How does a binder grip a surface where nonpolar side chains lie scattered among charges? On this mostly helical site of a DUF2489 domain-containing protein from Burkholderiaceae, it has to cover leucine, isoleucine and valine while accommodating glutamates, an aspartate, arginines and a lysine, all of which are costly to take out of water.

The target sequence is: MKIPEGIRNEALWRKRCRKIHARAKDLLEGRLGIVETARAIRLLAIWTRVESEPEFQLFGAIDRETRYLPVGAVRAYWMPEALAREDVFIGAAENLWRDRAIAAAETLVERYEWALKRMVTNG

Our starting nanobody is: QLQLVESGGGLVQAGGSMRLSCAASRNVIYLEMGWHRQAPGKQRELVAKILGGIINYADSVKGRFTISRDNTKNTVYLQMNSLKVEDTAVYYCAAYRHSEGEYYWGQGTQVTVSS

Folding the sequences together gives this model.
């Protein structure tokens, strides 16, 4: 995989590619939910200039439909009763997108495995 | 060339227990793993599947069977308790790759439950 046009910091780009792999792996291994994974991968896709690729389009669609749901660290600022209601919607979204999100994550783990290997870099 | 090898089948009395094992020839941590069974004259049916922390069971085995995996050994297990004659079948280990819509199957292991 070649560094995209307009990206000047190769070490940071490589680190972000490793994060794409890590987030996809976290989803598949059950450490991270689909909504939270989609949100993280959408940001990484923007930073690495890959948001037009099919798998990143899928996670982008998930994030856009679920952007107001309280996942991750923001949950600490929510009242428990409100979280209980929102968790119904989070669960519904996770169920709706499950198979497509798993398929995309499988593809991304394979596509980004190179980012774990030692390469000639400034690192 | 993923290969799956089942073991642990055999003859067991109704009400008894049995544990099946499925050894994978390579890392399967990212695949949906499962057990399917085929009784004589019937179609192969899903028994249980696992991916990450998400487990699904067929209604006929809920509460009696438990699927688990040991990712350090590339092995998937099916603990079968309170066995019934109706559980008699060839049990197949399966790995499913969602991105390709593709199953990988083991050769199967016979489970026979006698009354």
């Amino acid at each position: 995989m070649k560094i995209p046009e307009g990206i000047r910091n190769e070490a940071l780009w490589r680190k972000r590619c490793r994060k794409i792999h890590a987030r996809a792996k976290d989803l598949l291994e059950g450490r991270l939910g689909i909504v939270e994974t989609a949100r993280a991968i959408r940001l990484l896709a923007i930073w690495t200039r890959v948001e037009s690729e099919p798998e990143f389009q899928l996670f982008g669609a998930i994030d856009r439909e679920t952007r107001y749901l309280p996942v991750g660290a923001v949950r600490a600022y929510w009242m428990p009763e409100a979280l209980a209601r929102e968790d119904v919607f989070i669960g519904a979204a996770e169920n709706l997108w499950r198979d497509r999100a798993i398929a995309a994550a499988e593809t991304l783990v394979e596509r980004y495995e190179w980012a774990l290997k030692r390469m000639v870099t400034n690192g | 060339q993923l290969q799956l090898v089942e073991s642990g089948g055999g003859l067991v009395q109704a009400g008894g227990s049995m544990r099946l094992s499925c050894a994978a020839s390579r890392n399967v941590i990212y695949l949906e793993m499962g057990w399917h069974r085929q009784a004589p004259g019937k179609q192969r049916e899903l028994v249980a599947k696992i991916l990450g922390g998400i487990i699904n069971y067929a209604d006929s085995v809920k509460g009696r069977f438990t699927i688990s995996r040991d990712n350090t050994k590339n092995t998937v297990y099916l603990q079968m308790n309170s066995l019934k004659v109706e559980d008699t079948a060839v049990y197949y280990c399966a790995a499913y790759r969602h991105s390709e819509g593709e199953y990988y199957w083991g050769q199967g292991t016979q489970v026979t439950v006698s009354s």

All structures and binding outcomes here are computed predictions, and none comes from an experiment. Residues are numbered sequentially along each chain, not by an antibody scheme.

At the outset, the binder's CDR1 loop lays Tyr30 against the target's Lys25, Leu28, Glu29 and Val109. CDR2 sets Leu51 on target Ile102, and CDR3 hydrogen-bonds to target Glu106 through His98 and Ser99. Each trial modifies the best design so far, the incumbent, and is judged against it.

We begin with valine in place of Ile29, valine in place of Ile54 and glutamine in place of Arg97. Together they are expected to hurt badly. Binder Ile29 rests on target Glu29, while the other two only graze the target. The variant has no reliable pose, so we cannot apportion blame.

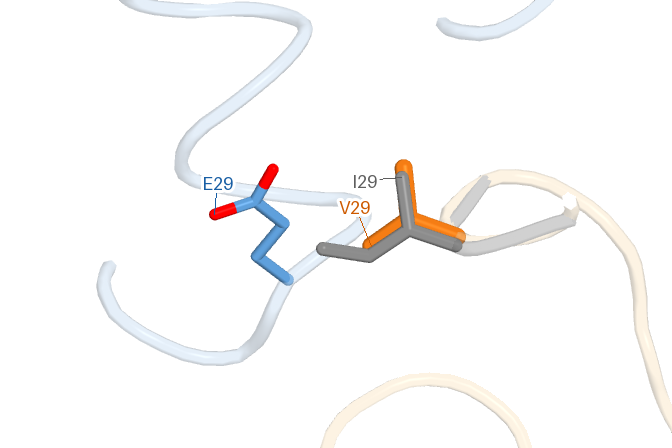
Valine (orange) in place of Ile29 (gray), overlaid on the earlier pose beside target Glu29 (blue). In every panel, a dashed line is a polar contact in that particular model; some don't hold up in repeat predictions, and the text doesn't count them.

Next come tyrosine in place of Gly53 and tyrosine in place of Arg97, a pair expected to hurt. Both original residues make only glancing contact. Two bulky rings may be hard to fit there, but the variant's placement is too uncertain to tell.

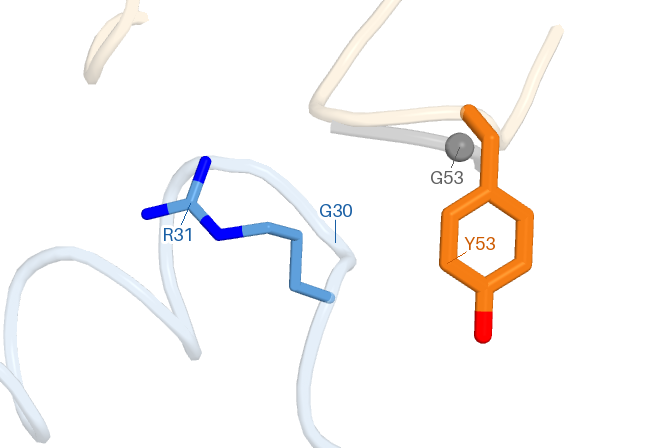
Tyrosine in place of Gly53, with target Gly30 and Arg31.

Glutamate in place of His98, with glutamine in place of Ser99, is expected to hurt severely. The original pair covers target Asp99, Ile102 and Ala103 and bonds to Glu106. No dependable pose emerges, though an added negative charge among those acids is a plausible liability.

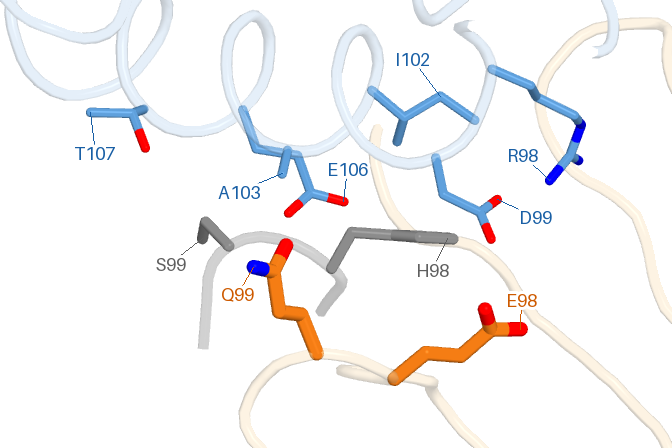
Glutamate in place of His98 and glutamine in place of Ser99, overlaid near target Asp99, Ala103 and Glu106.

Tyrosine in place of His98 is expected to make little difference. The new ring keeps histidine's packing and backbone hydrogen bond, and adds a hydrogen bond to target Arg98. Either ring apparently serves, and an extra bond need not bring a gain. Histidine stays.

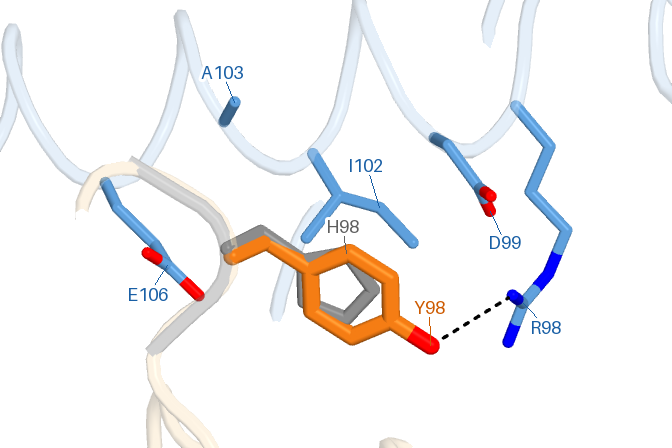
Tyrosine in place of His98, with target Arg98, Asp99 and Ile102.

With tyrosine in place of Ser99, we expect binding to be badly hurt. The serine sits against target Ala103 and engages Glu106 through both backbone and hydroxyl. The variant cannot be placed reliably; probably tyrosine is too large, with its hydroxyl too far out to do the same job.

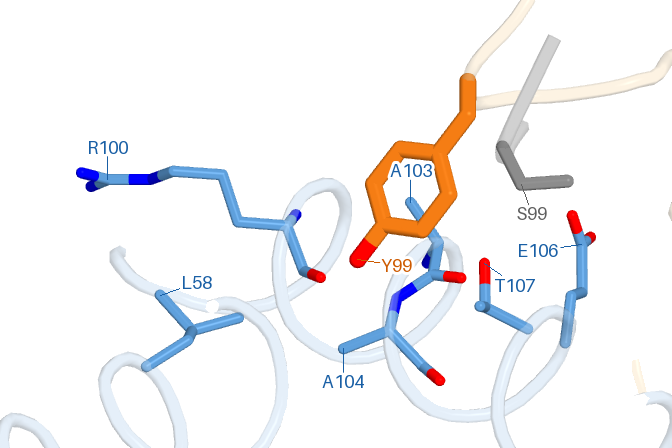
Tyrosine in place of Ser99, overlaid near target Ala103, Glu106 and Thr107.

Now take proline in place of Glu32, isoleucine in place of Leu51 and glycine in place of Ser99. These are expected to hurt greatly. They remove a salt bridge to target Arg98, reshape the side chain on Ile102 and delete the hydroxyl that reaches Glu106. Without a trustworthy pose, all three remain suspects.

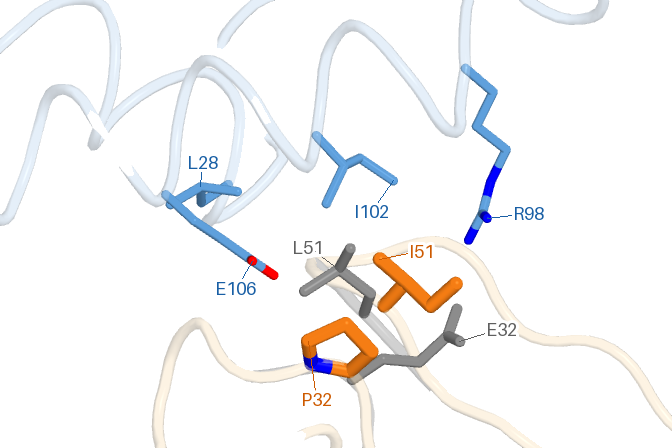
Proline in place of Glu32 and isoleucine in place of Leu51, overlaid near target Arg98 and Ile102.

Leucine in place of Arg97 is expected neither to help nor to hurt. The arginine brushes target Glu106 and Glu110, whereas the leucine meets Glu29 in a different pose. We learn little about the original location, and the starting design remains the incumbent.

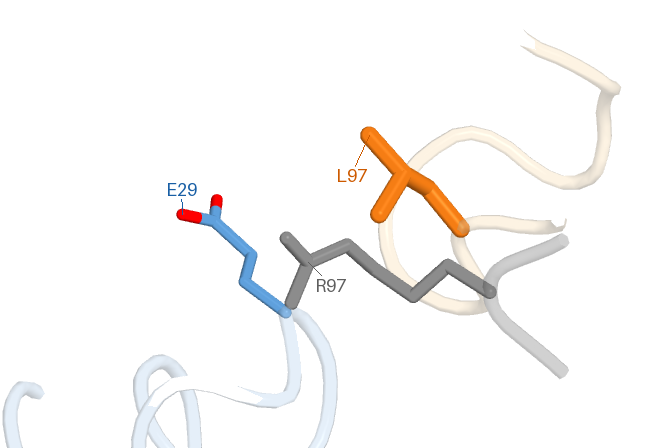
Leucine in place of Arg97 near target Glu29, with the old binder overlaid on the new pose.

Arginine in place of Ile29, together with lysine in place of Arg97, is expected to help. The arginine adds a salt bridge to target Glu29, and the lysine forms one with Glu110. These pairings seem to outweigh the arginine's nearness to positive target Lys25 and a lost backbone bond between binder Gly52 and target Leu28. Both changes enter the incumbent, their separate worth unknown.

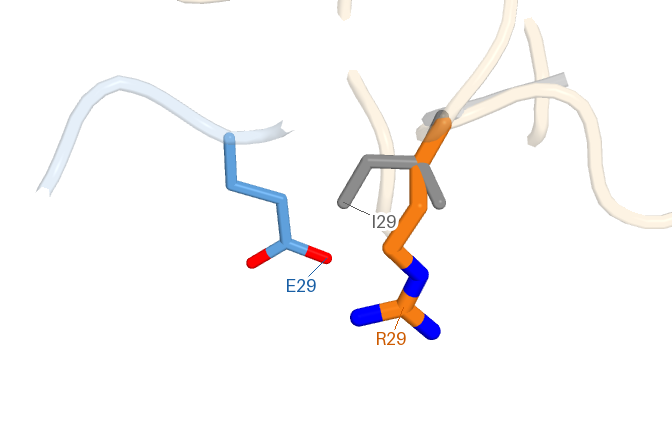
Arginine in place of Ile29, with target Glu29.

Arginine in place of Tyr30 and lysine in place of Ser99 are expected to hurt a great deal. Gone are the ring lying across target Leu28 and Val109 and the small hydroxyl at Glu106, and no convincing pose remains. Positive charge seems no substitute for fit, even on an acidic surface.

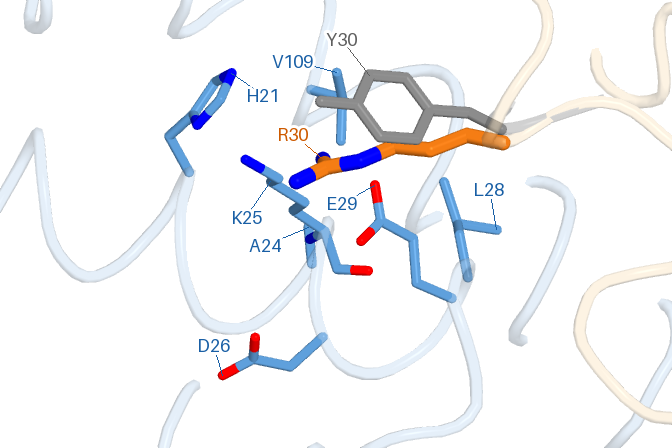
Arginine in place of Tyr30, overlaid near target Lys25, Leu28, Glu29 and Val109.

On its own, asparagine in place of Ser99 is expected to hurt. Unlike serine, it holds no lasting contact with the target. The pose shifts, and binder His98 comes off target Asp99. Being polar is apparently insufficient here, and serine's short reach probably matters.

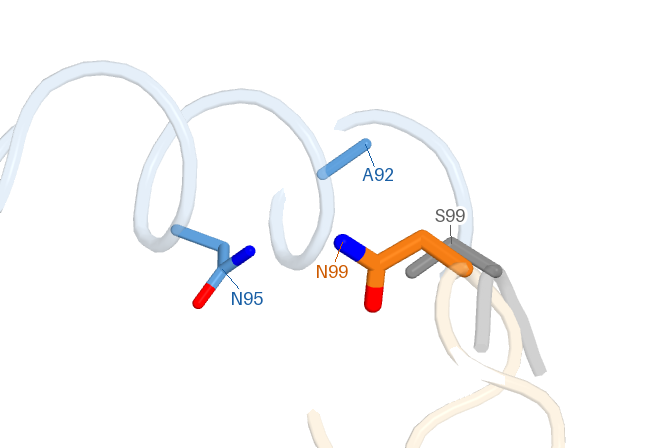
Asparagine in place of Ser99, with target Ala92 and Asn95 and the old binder overlaid on the new pose.

The next trial combines valine in place of Tyr30, aspartate in place of Leu51 and tryptophan in place of Tyr96, and is expected to hurt heavily. It shrinks a broad packing residue, puts charge where leucine meets target Ile102 and enlarges a ring skimming Glu106. Lost nonpolar contact is a reasonable guess, although the pose is unresolved.

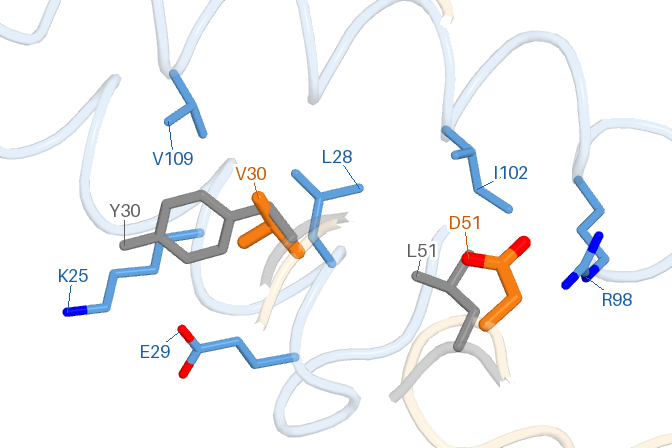
Valine in place of Tyr30 and aspartate in place of Leu51, overlaid near target Leu28 and Ile102.

Consider phenylalanine in place of Arg29, glutamate in place of Leu51, tyrosine in place of Gly52 and arginine in place of His98. The set is expected to hurt. The binder docks differently, its phenylalanine on target Arg75 and its tyrosine on Ile90, Gly91 and Glu94. The glutamate pairs with target Arg98, but the new arginine brings a like charge close. These contacts apparently fail to replace those surrendered.

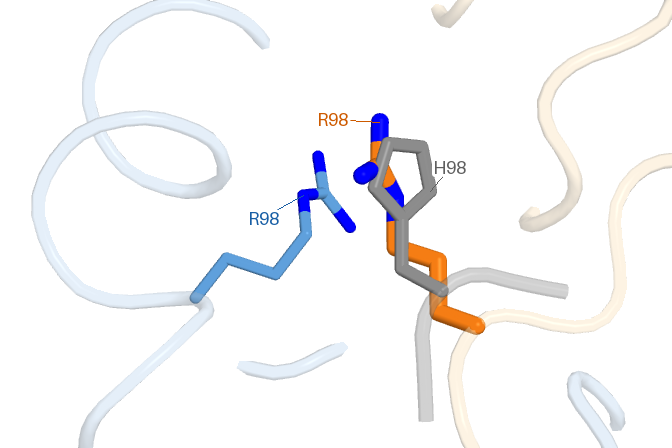
Arginine in place of His98 near target Arg98, with the old binder overlaid on the new pose.

Lysine in place of Arg29, phenylalanine in place of Tyr30 and methionine in place of Leu31 are expected to hurt. Lysine preserves the bridge to target Glu29, but phenylalanine loses Val109, and methionine loses leucine's faint touch on Glu106. The tyrosine hydroxyl may matter, though this trial does not isolate it.

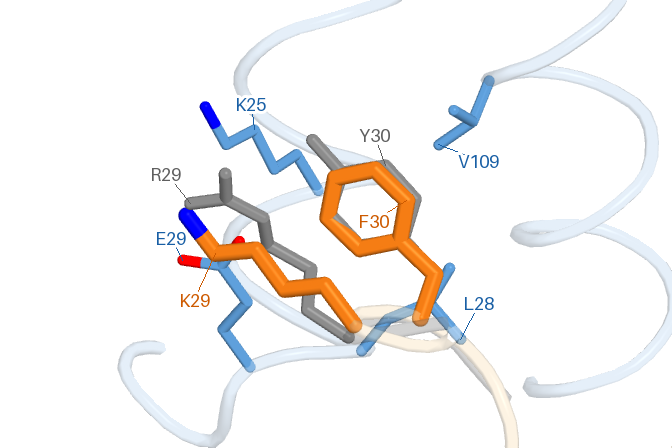
Lysine in place of Arg29 and phenylalanine in place of Tyr30, with target Glu29 and Val109.

We then try aspartate in place of Arg29, methionine in place of Tyr30 and isoleucine in place of His98, which are expected to hurt sharply. An acid replaces the positive partner of target Glu29, and two packing rings disappear. Repulsion and poorer fit are both plausible, but there is no credible pose to inspect.

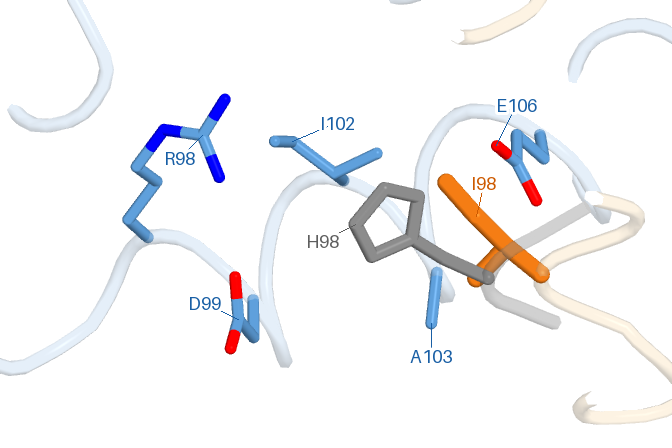
Isoleucine in place of His98, overlaid near target Asp99, Ile102 and Ala103.

Arginine in place of Gly53 is expected to help. Where glycine has no stable contact, arginine lies against target Gly30, hydrogen-bonds to its backbone and makes a backbone-to-backbone bond with Glu29. Binder His98 also gains a bond to target Glu106. Securing this target loop may steady the wider interface, and we keep the change.

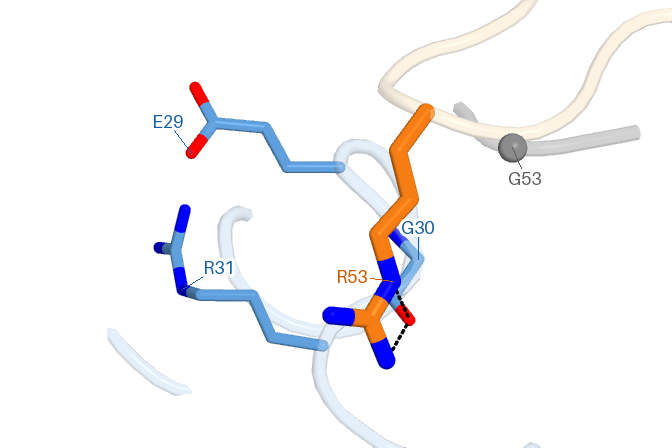
Arginine in place of Gly53, with target Glu29, Gly30 and Arg31.

Tyrosine in place of His98, lysine in place of Gly101 and glutamine in place of Glu102 are jointly expected to help. The tyrosine again bonds to target Arg98, while the other positions have no persistent contact before or after. Since tyrosine alone was neutral earlier, a more positive CDR3 near an acidic surface may contribute. All three carry forward.

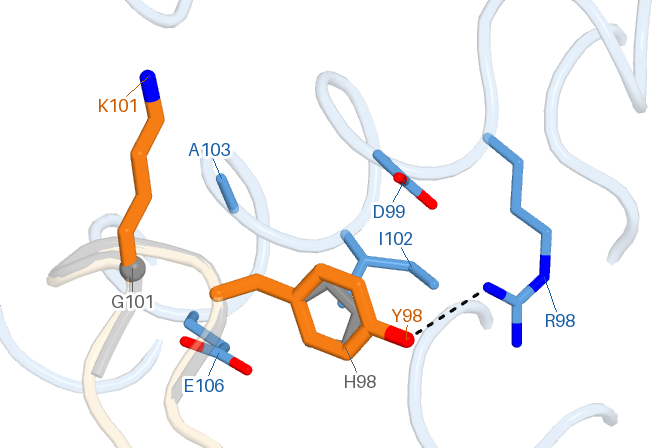
Tyrosine in place of His98 and lysine in place of Gly101, with target Arg98, Asp99 and Glu106.

Now we put threonine in place of Val28, asparagine in place of Ile54, histidine in place of Tyr98 and lysine in place of Glu100. This is expected to help. Histidine gives up the bond to target Arg98, asparagine just reaches Gly30, and threonine and lysine find no steady partner. Binder Tyr30 trades packing on target Val109 for a hydrogen bond to Glu29, while binder Lys49 nears the like charge of target Arg98. The contacts leave the gain unexplained, though longer-range attraction may play a part. This variant becomes the incumbent.

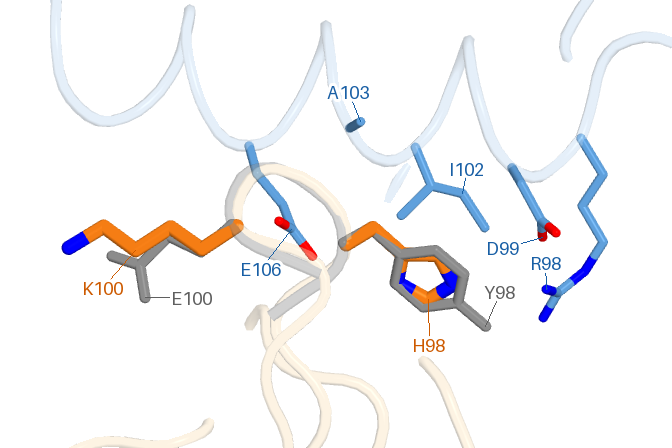
Histidine in place of Tyr98 and lysine in place of Glu100, with target Arg98, Asp99 and Glu106.

Histidine in place of Arg29 and valine in place of Leu51 are expected to hurt greatly. The salt bridge to target Glu29 becomes a hydrogen bond, and the shorter valine holds Ile102 but misses Leu28. Binder Tyr30 loses contact with target Lys25 and its bond to Glu29, and binder Glu32 loses its bridge to target Arg98. The disturbance seems to spread beyond the changed residues.

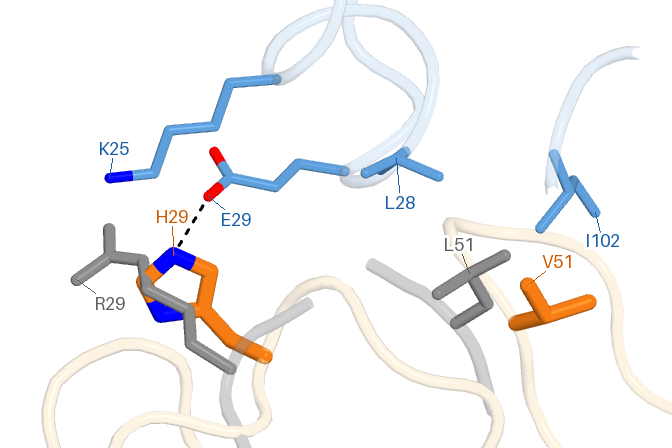
Histidine in place of Arg29 and valine in place of Leu51, with target Leu28, Glu29 and Ile102.

Valine in place of Thr28, isoleucine in place of Arg29, serine in place of Lys97 and glycine in place of Lys101 are expected to hurt severely. The bridges to target Glu29 and Glu110 vanish, although serine bonds to Glu106. Binder Tyr30 regains target Val109 but loses its bond to Glu29. Removing three positive charges is the likeliest explanation, and the incumbent stands.

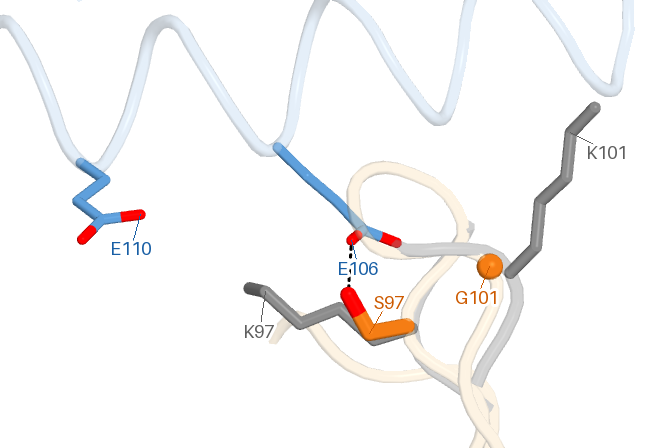
Serine in place of Lys97 and glycine in place of Lys101, with target Glu106 and Glu110.

The best design overall therefore carries Thr28, Arg29, Arg53, Asn54, Lys97, Lys100, Lys101 and Gln102. Its interface is confidently modelled, and it is predicted to bind far better than the start.

Its sequence is: QLQLVESGGGLVQAGGSMRLSCAASRNTRYLEMGWHRQAPGKQRELVAKILGRNINYADSVKGRFTISRDNTKNTVYLQMNSLKVEDTAVYYCAAYKHSKKQYYWGQGTQVTVSS

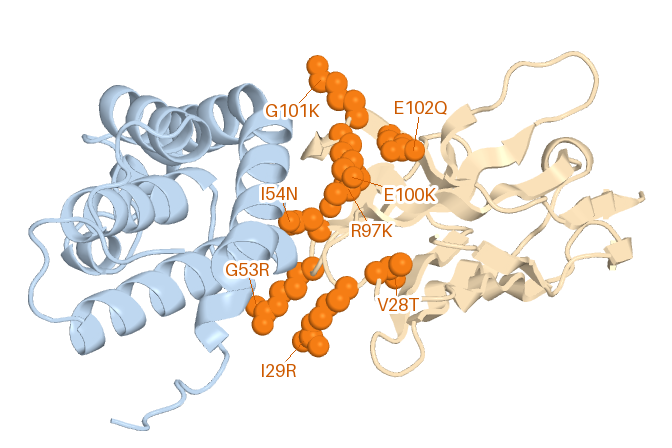
The final complex, with the target pale blue, the binder pale orange and side chains that differ from the start as orange spheres.

So what does this target want? The predictions favor complementary charges around preserved packing. Binder Arg29 and Lys97 pair with target Glu29 and Glu110, binder Glu32 answers target Arg98, and binder Arg53 grips the target loop at Gly30 and Arg31. Extra positive charge at binder positions 100 to 102 accompanies gains, though only in combined changes.

For packing, the predictions favor keeping the binder's broad Tyr30 ring and its Leu51, which spans target Leu28 and Ile102. Binder position 98 accepts histidine or tyrosine, while position 99 prefers a small serine bonding to target Glu106. They argue against enlarging that serine, against combinations that replace binder Tyr30 or Leu51, and against giving up the salt bridges. Charge is best added where it leaves that close fit intact.